Scientist: One phenylalanine on this target, V-type ATP synthase subunit F, stands out: it sits among greasy neighbors, facing a two-helix minibinder. Here are the sequences.
Target: MHKIAVIGDEDSILGFRALGVSVFPVRSGKEAETALRSAARQGYAVIYITEGYAGEIIDAITEYGRKPLPVVLTIPDFRGNRGAAMEKIRRTVEKALGADILFGKEGNA
Starting binder: SAEEELKYYLQYLSEAFKEGVDEKLDKLAAEIIEAEKKAKTDEEKKRVAELKEEYREVYAVLGFKAAIEEIKKSKELLEELAKDADN
What surrounds that phenylalanine, the target's Phe16?

Colleague: Four residues of the binder's second helix: Phe64, Ala67, Ile68 and Ile71. The first helix runs past the target's Pro68, Val71 and Leu73 towards Ile89 and Val93. Structures and outcomes alike are computed: a model's score of the predicted interface, not a laboratory measurement, decides each ranking.

Scientist: With the starting design as the reference, what about alanine 2 to phenylalanine with serine 74 to threonine?

Colleague: Ala2, on the first helix, has no steady target contact. Ser74, on the second, hydrogen-bonds to the target's Tyr48. The variant ranks better and becomes the reference, carrying both changes. Thr74 keeps that bond and also packs against the target's Ile4 and Val46, probably because its extra methyl suits a greasy patch. Phe2 still touches nothing steadily, so its share is unclear.

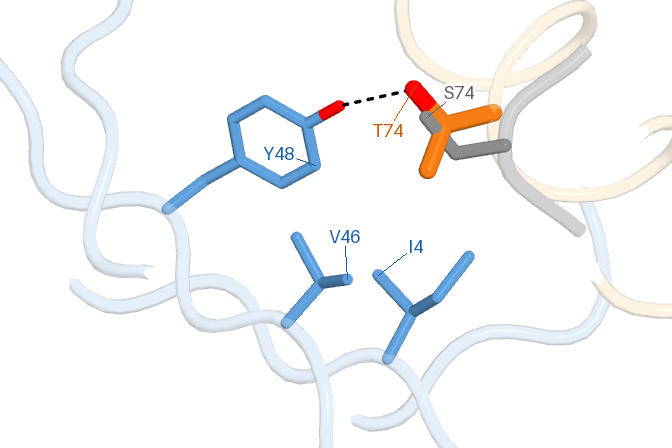
Close-up of serine 74 to threonine, old side chain gray, new one orange, and the target's Ile4, Val46 and Tyr48 blue. Each close-up shows one of several predicted models, with close polar atoms joined by dashes; a bond that most other predictions lack is treated as absent in the text.

Scientist: Now phenylalanine 64 to proline and glutamic acid 70 to leucine, both on the second helix?

Colleague: Phe64 packs on the target's Phe16 and Phe78, and Glu70 lies against its Tyr48. This variant is predicted to bind far worse. Pro64 keeps Phe78 but loses Phe16, while Leu70 stays on Tyr48. Elsewhere, the binder's Asp22 loses its salt bridge to the target's Lys88, and its Tyr59 loses a hydrogen bond to Glu51. Proline tends to disrupt a helix, which may contribute.

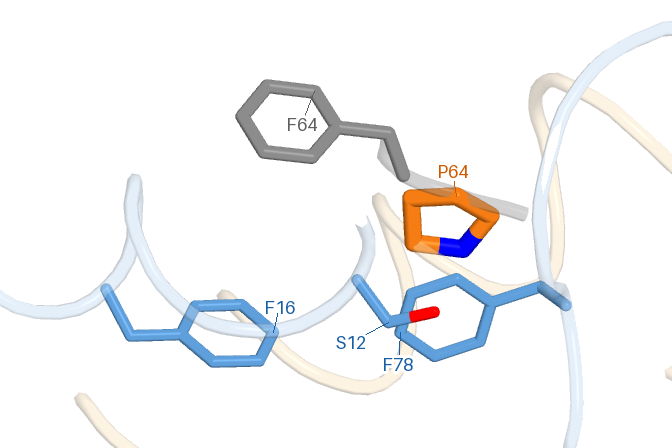
Close-up of phenylalanine 64 to proline, with the target's Ser12, Phe16 and Phe78.

Scientist: And leucine 10 to methionine, isoleucine 32 to glutamic acid and lysine 75 to methionine?

Colleague: On the first helix, Leu10 packs on the target's Val71 and Ile32 on its Ile89. On the second, Lys75 rests on Ile4. Predicted affinity is much lower. The model settles on no reliable placement, so there are no new contacts to read. A charged Glu32 would suit Ile89 poorly, though that is only one candidate among three changes.

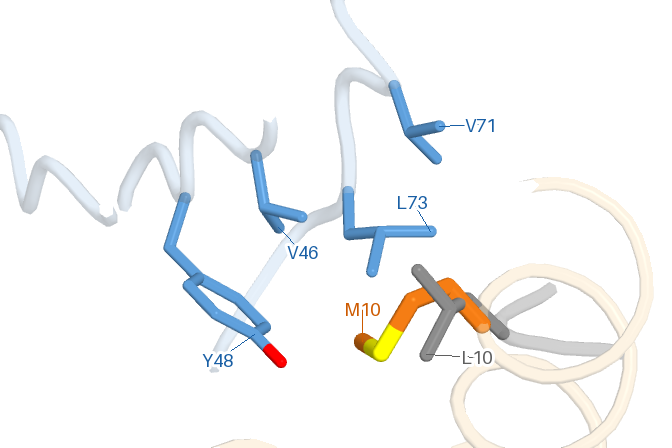
Close-up of leucine 10 to methionine, laid onto the earlier design's pose, with the target's Val46, Tyr48, Val71 and Leu73.

Scientist: What of alanine 29 to methionine, lysine 72 to phenylalanine and threonine 74 to valine?

Colleague: Ala29, on the first helix, touches the target's Thr92. On the second, Lys72 packs on Leu19, and Thr74 has its contacts with Ile4, Val46 and Tyr48. The variant ranks far worse, again without a trustworthy pose. Valine cannot make threonine's side-chain hydrogen bond to Tyr48, a possible cost that can't be separated from the other two changes.

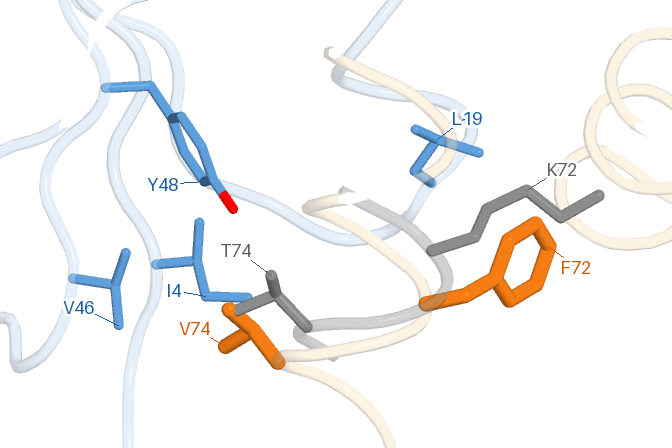
Close-up of threonine 74 to valine and lysine 72 to phenylalanine, laid onto the earlier design's pose, with the target's Ile4, Leu19, Val46 and Tyr48.

Scientist: Consider glutamine 11 to tyrosine, isoleucine 32 to lysine and isoleucine 68 to tryptophan.

Colleague: On the first helix, Gln11 only grazes the target's Leu73, and Ile32 covers Ile89. Ile68, on the second, packs on Phe16 and Leu19. The variant is predicted to bind far worse, even though Tyr11 now packs on Val71 and Leu73, and Trp68 adds Ala18 to its old partners. Lys32 has no steady contact, perhaps because its charge is a poor match for Ile89.

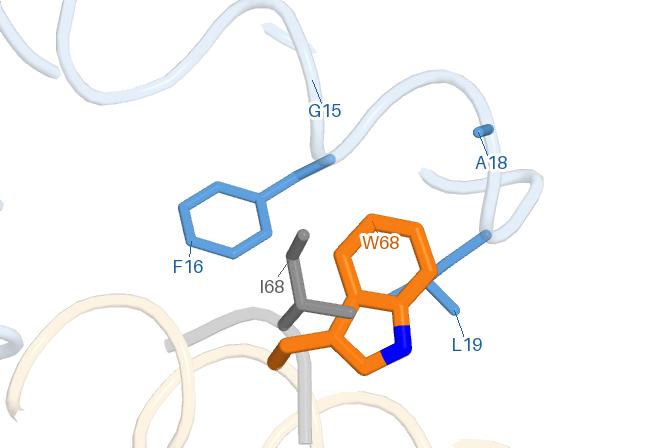
Close-up of isoleucine 68 to tryptophan, with the target's Gly15, Phe16, Ala18 and Leu19.

Scientist: How about isoleucine 33 to valine, alanine 60 to methionine and glutamic acid 70 to arginine?

Colleague: Ile33, on the first helix, packs on the target's Val93. On the second, Ala60 touches Phe78 and Glu70 touches Tyr48. Predicted affinity drops by a wide margin. Val33 and Met60 keep their partners, but Arg70 leaves Tyr48 and hydrogen-bonds to the backbone of Thr74. The binder's Lys18 gives up its own bond to that backbone and pairs with the target's Glu51. This swapping of polar partners may matter, but no single change can be blamed.

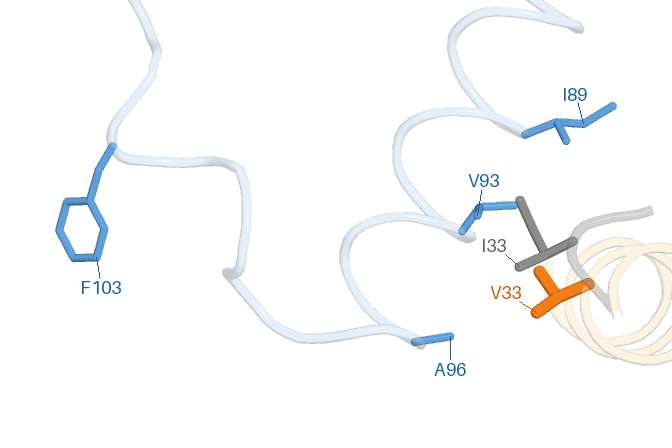
Close-up of isoleucine 33 to valine, with the target's Ile89, Val93, Ala96 and Phe103.

Scientist: Then glutamic acid 4 to aspartic acid, lysine 7 to asparagine and glutamic acid 70 to leucine?

Colleague: On the first helix, Glu4 packs on the target's Pro68, while Lys7 packs on Pro68 and Val71 and hydrogen-bonds to the backbone of Gly65 and Lys67. Glu70, on the second, is against Tyr48. The variant ranks worse. All three keep their packing, but Asn7 bonds only to the backbone of Pro68. Its shorter side chain probably reaches less of that loop.

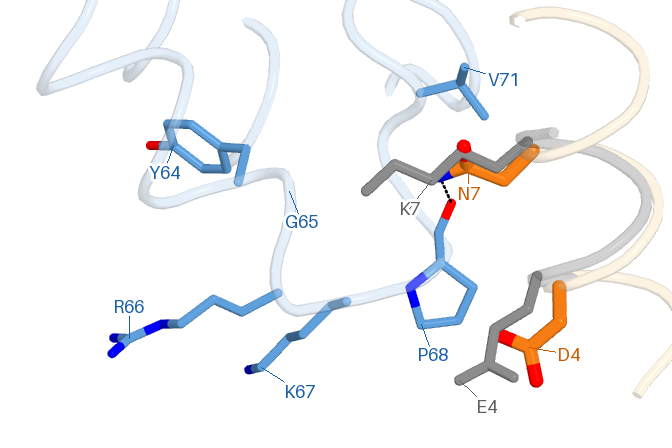
Close-up of lysine 7 to asparagine and glutamic acid 4 to aspartic acid, with the target's Tyr64, Gly65, Arg66, Lys67, Pro68 and Val71.

Scientist: What about glutamic acid 4 to glutamine, lysine 18 to glycine and leucine 78 to glutamic acid?

Colleague: Glu4 packs on the target's Pro68, and Lys18, also on the first helix, hydrogen-bonds to the backbone of Thr74. Leu78, on the second, lies on His2 and Ile4. The variant ranks far worse, with no dependable pose to inspect. A charged Glu78 beside Ile4 is one plausible problem; Gly18, with no side chain to form the old bond, is another change in the same mix.

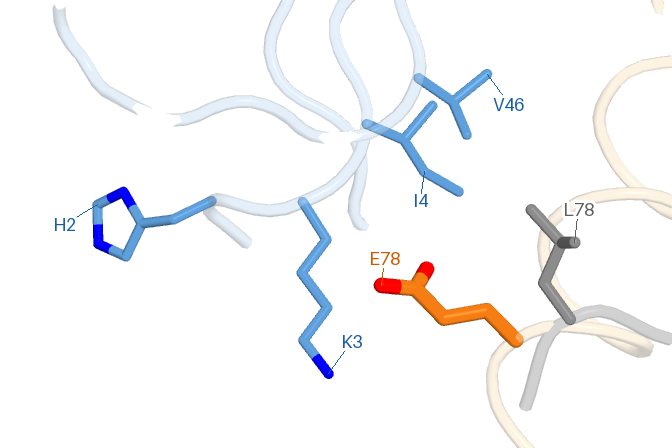
Close-up of leucine 78 to glutamic acid, with the target's His2, Lys3, Ile4 and Val46.

Scientist: Next, three on the second helix: alanine 60 to isoleucine, alanine 67 to proline and glutamic acid 70 to glutamine?

Colleague: Ala60 touches the target's Phe78, Ala67 packs on Phe16 and Ile75, and Glu70 on Tyr48. It is predicted to bind far worse. Ile60 shifts to Gly80, Pro67 adds Pro76, and Gln70 stays on Tyr48. Yet the binder's Lys18, Asp22 and Tyr59 lose polar links to Thr74, Lys88 and Glu51. Proline's poor fit within a helix may help explain that.

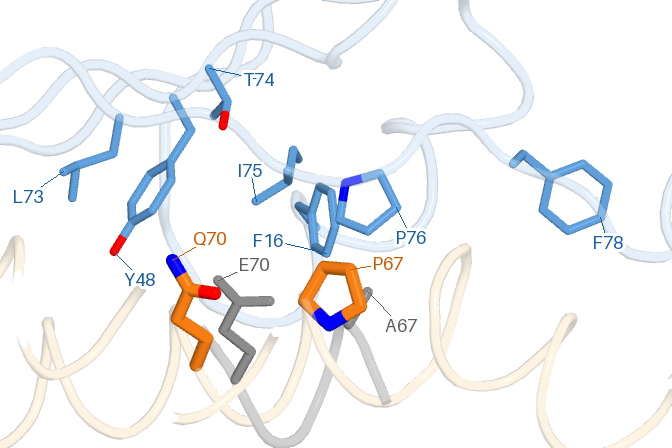
Close-up of alanine 67 to proline and glutamic acid 70 to glutamine, with the target's Phe16, Tyr48, Leu73, Thr74, Ile75, Pro76 and Phe78.

Scientist: And alanine 67 to glutamic acid with glutamic acid 70 to glutamine?

Colleague: The old partners are the same: the target's Phe16 and Ile75 for Ala67, Tyr48 for Glu70. Predicted affinity is far lower. Glu67 reaches more of the target, adding Pro76 and Phe78, and Gln70 holds Tyr48, but the whole pose shifts and the binder's Tyr59 loses Glu51. A charge among such greasy residues is probably unwelcome.

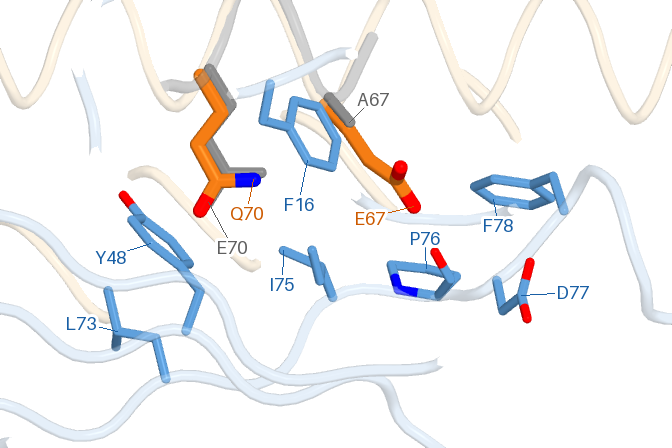
Close-up of alanine 67 to glutamic acid and glutamic acid 70 to glutamine, with the target's Phe16, Tyr48, Leu73, Ile75, Pro76, Asp77 and Phe78.

Scientist: On the first helix, what about glutamic acid 19 to proline, isoleucine 32 to tryptophan and glutamic acid 36 to arginine?

Colleague: Only Ile32 has a steady partner, the target's Ile89. The variant ranks far worse. None of the three new residues makes steady contact, and the pose shifts: the binder's Asp22 loses Lys88, and its Ile33 loses Val93. Proline in mid-helix is a likely disturbance, though Trp32 may also be too bulky.

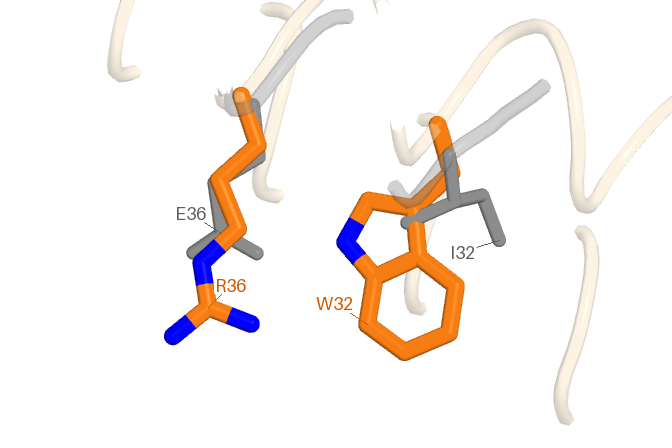
Close-up of glutamic acid 36 to arginine and isoleucine 32 to tryptophan, the old binder laid onto the new pose, with no target residue close enough to be drawn.

Scientist: Glutamic acid 3 to tyrosine, glutamic acid 36 to methionine and leucine 78 to tyrosine?

Colleague: On the first helix, Glu3 packs on the target's Pro68 and Leu69, and Glu36 touches nothing steadily. Leu78, near the end of the second, covers His2 and Ile4. This one is predicted to bind far worse. Tyr3 keeps its partners and Met36 gains Val93, but Tyr78 trades Ile4 for Ala45. Tyrosine is bulkier and more polar than leucine, so it may suit that patch less.

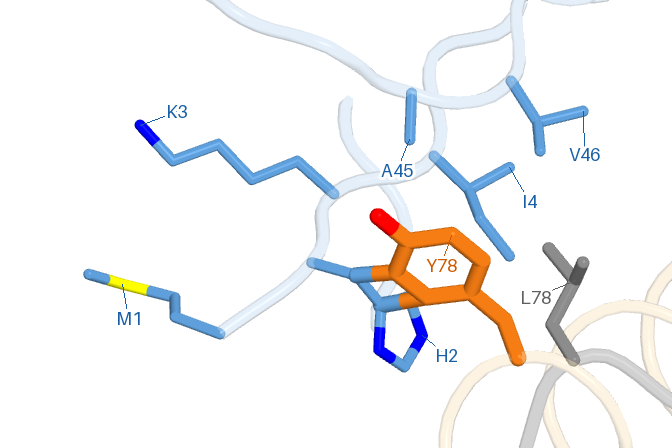
Close-up of leucine 78 to tyrosine, with the target's Met1, His2, Lys3, Ile4, Ala45 and Val46.

Scientist: What of glutamine 11 to leucine, serine 14 to glycine and arginine 56 to lysine?

Colleague: On the first helix, Gln11 grazes the target's Leu73 and Ser14 packs on it. On the second, Arg56 packs on Arg82 and Ala85, with like charges close together. The variant ranks worse. Leu11 now packs on Leu73, Gly14 loses it, and Lys56 adds Met86. Lysine is still positive beside Arg82, so that tension probably remains.

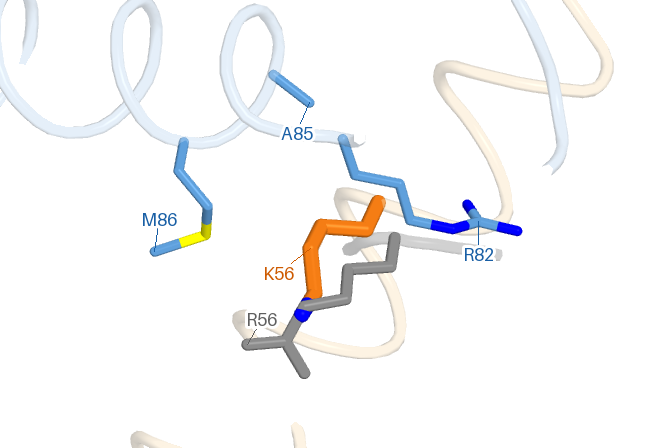
Close-up of arginine 56 to lysine, with the target's Arg82, Ala85 and Met86.

Scientist: On the second helix, glutamic acid 57 to aspartic acid, alanine 60 to glycine and phenylalanine 64 to leucine?

Colleague: Glu57 has no steady contact, Ala60 touches the target's Phe78, and Phe64 packs on Phe16 and Phe78. Predicted affinity is higher, so all three changes join the reference. Leu64 keeps both phenylalanines, Gly60 just grazes Phe78, and Asp57 remains without a partner. The binder's Ile33 also gains Ala96. Smaller side chains may ease crowding around Phe78, but the credit is shared.

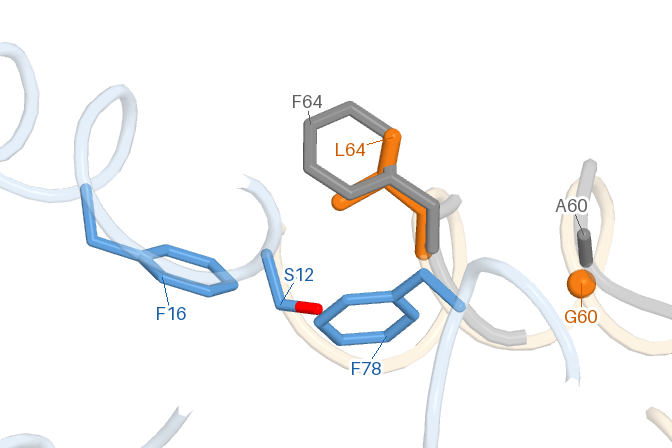
Close-up of phenylalanine 64 to leucine and alanine 60 to glycine, with the target's Ser12, Phe16 and Phe78.

Scientist: From that reference, aspartic acid 22 to glutamine, leucine 64 to isoleucine and isoleucine 71 to glutamic acid?

Colleague: Asp22, on the first helix, forms a salt bridge with the target's Lys88. On the second, Leu64 packs on Phe16 and Phe78, and Ile71 on Phe16, Leu19 and Tyr48. The variant ranks far worse, and its placement is too uncertain to interpret. Glu71 would put a charge in a greasy pocket, while Gln22 could not keep the salt bridge; either may contribute.

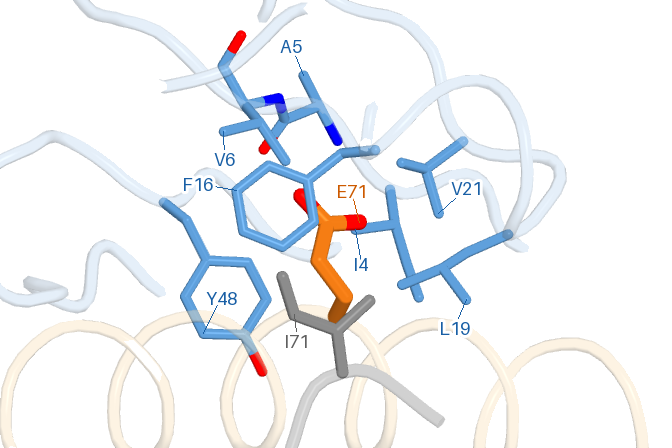
Close-up of isoleucine 71 to glutamic acid, laid onto the earlier design's pose, with the target's Ile4, Ala5, Val6, Phe16, Leu19, Val21 and Tyr48.

Scientist: Isoleucine 33 to histidine, arginine 56 to histidine and alanine 67 to valine?

Colleague: Ile33, on the first helix, packs on the target's Val93, Ala96 and Leu97. On the second, Arg56 packs on Ala85, and Ala67 on Phe16, Ile75 and Phe78. It is predicted to bind far worse. His33 keeps only Val93, whereas His56 adds Arg82 and Met86, and Val67 adds Pro76. Histidine is more polar than isoleucine, which probably suits that greasy end of the site less.

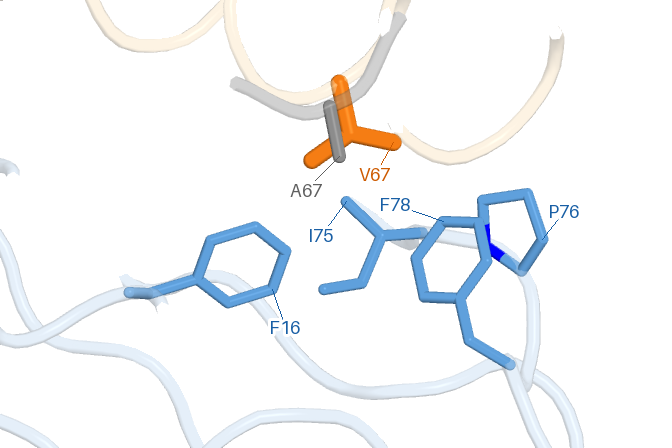
Close-up of alanine 67 to valine, with the target's Phe16, Ile75, Pro76 and Phe78.

Scientist: Arginine 56 to valine with glutamic acid 70 to leucine, both on the second helix?

Colleague: Arg56 packs on the target's Ala85, Glu70 on Tyr48. Predicted affinity is far lower. Val56 adds Arg82 and Met86, Leu70 keeps Tyr48, and the binder's Glu53 even gains a salt bridge with Arg82. Against that, its Lys18 loses the bond to Thr74's backbone. The contacts don't clearly explain so large a drop.

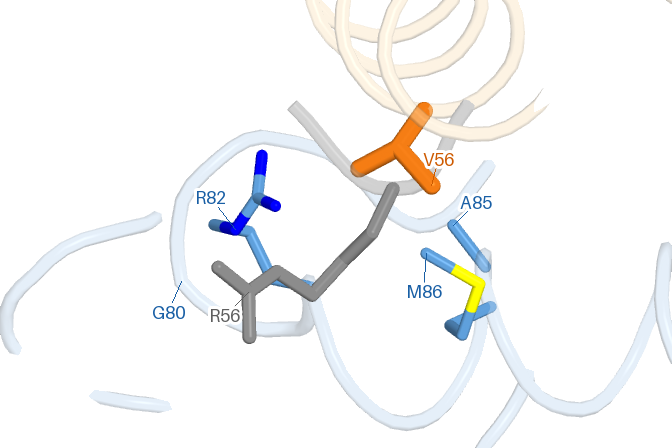
Close-up of arginine 56 to valine, with the target's Gly80, Arg82, Ala85 and Met86.

Scientist: And alanine 29 to lysine, isoleucine 32 to valine and isoleucine 71 to tryptophan?

Colleague: On the first helix, Ala29 grazes the target's Ile89 and Thr92, and Ile32 packs on Ile89. Ile71, on the second, packs on Phe16, Leu19 and Tyr48. The variant ranks far worse, with no settled pose. Trp71 may simply be too large for its pocket, but the three changes can't be untangled.

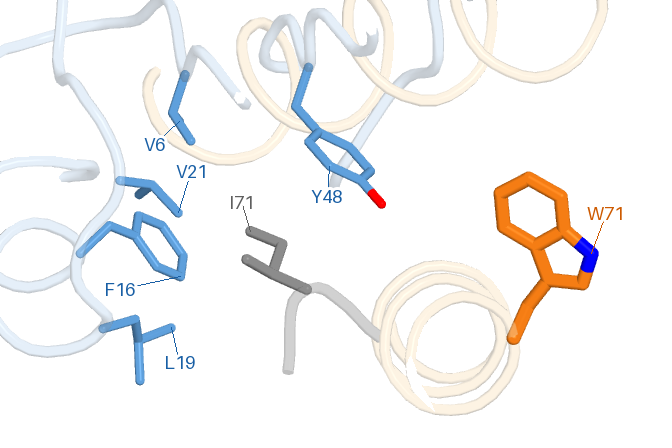
Close-up of isoleucine 71 to tryptophan, laid onto the earlier design's pose, with the target's Val6, Phe16, Leu19, Val21 and Tyr48.

Scientist: So which design stands at the end?

Colleague: The reference with Phe2, Asp57, Gly60, Leu64 and Thr74, which ranks better than the start.
Final binder: SFEEELKYYLQYLSEAFKEGVDEKLDKLAAEIIEAEKKAKTDEEKKRVAELKEEYRDVYGVLGLKAAIEEIKKTKELLEELAKDADN

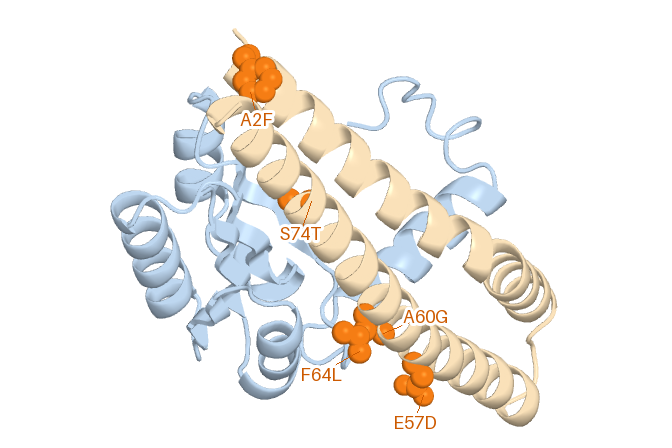
The whole final complex, target pale blue and binder pale orange, with the side chains that differ from the start as orange spheres.

Scientist: What does this target want from a binder?

Colleague: The predictions favor a greasy second-helix face: Leu64, Ala67, Ile68 and Ile71 around the target's Phe16, and Leu78 on Ile4. Charge at 67, 71 or 78 appears only in losing variants, as does tryptophan at 68 or 71. Position 60 seems to prefer something small, and 74 a threonine, which offers both a methyl and a hydroxyl.

On the first helix, Ile32 and Ile33 cover Ile89, Val93, Ala96 and Leu97; every replacement tried there loses, even valine. Lys7 and Lys18 reach backbone on the target, and Asp22 pairs with Lys88, so long or charged side chains look worth keeping there. Arg56 and Glu70 also lose whenever replaced, for reasons the contacts leave unclear. Proline inside either helix is best avoided. Since the changes always come in groups, these are leanings, not proofs.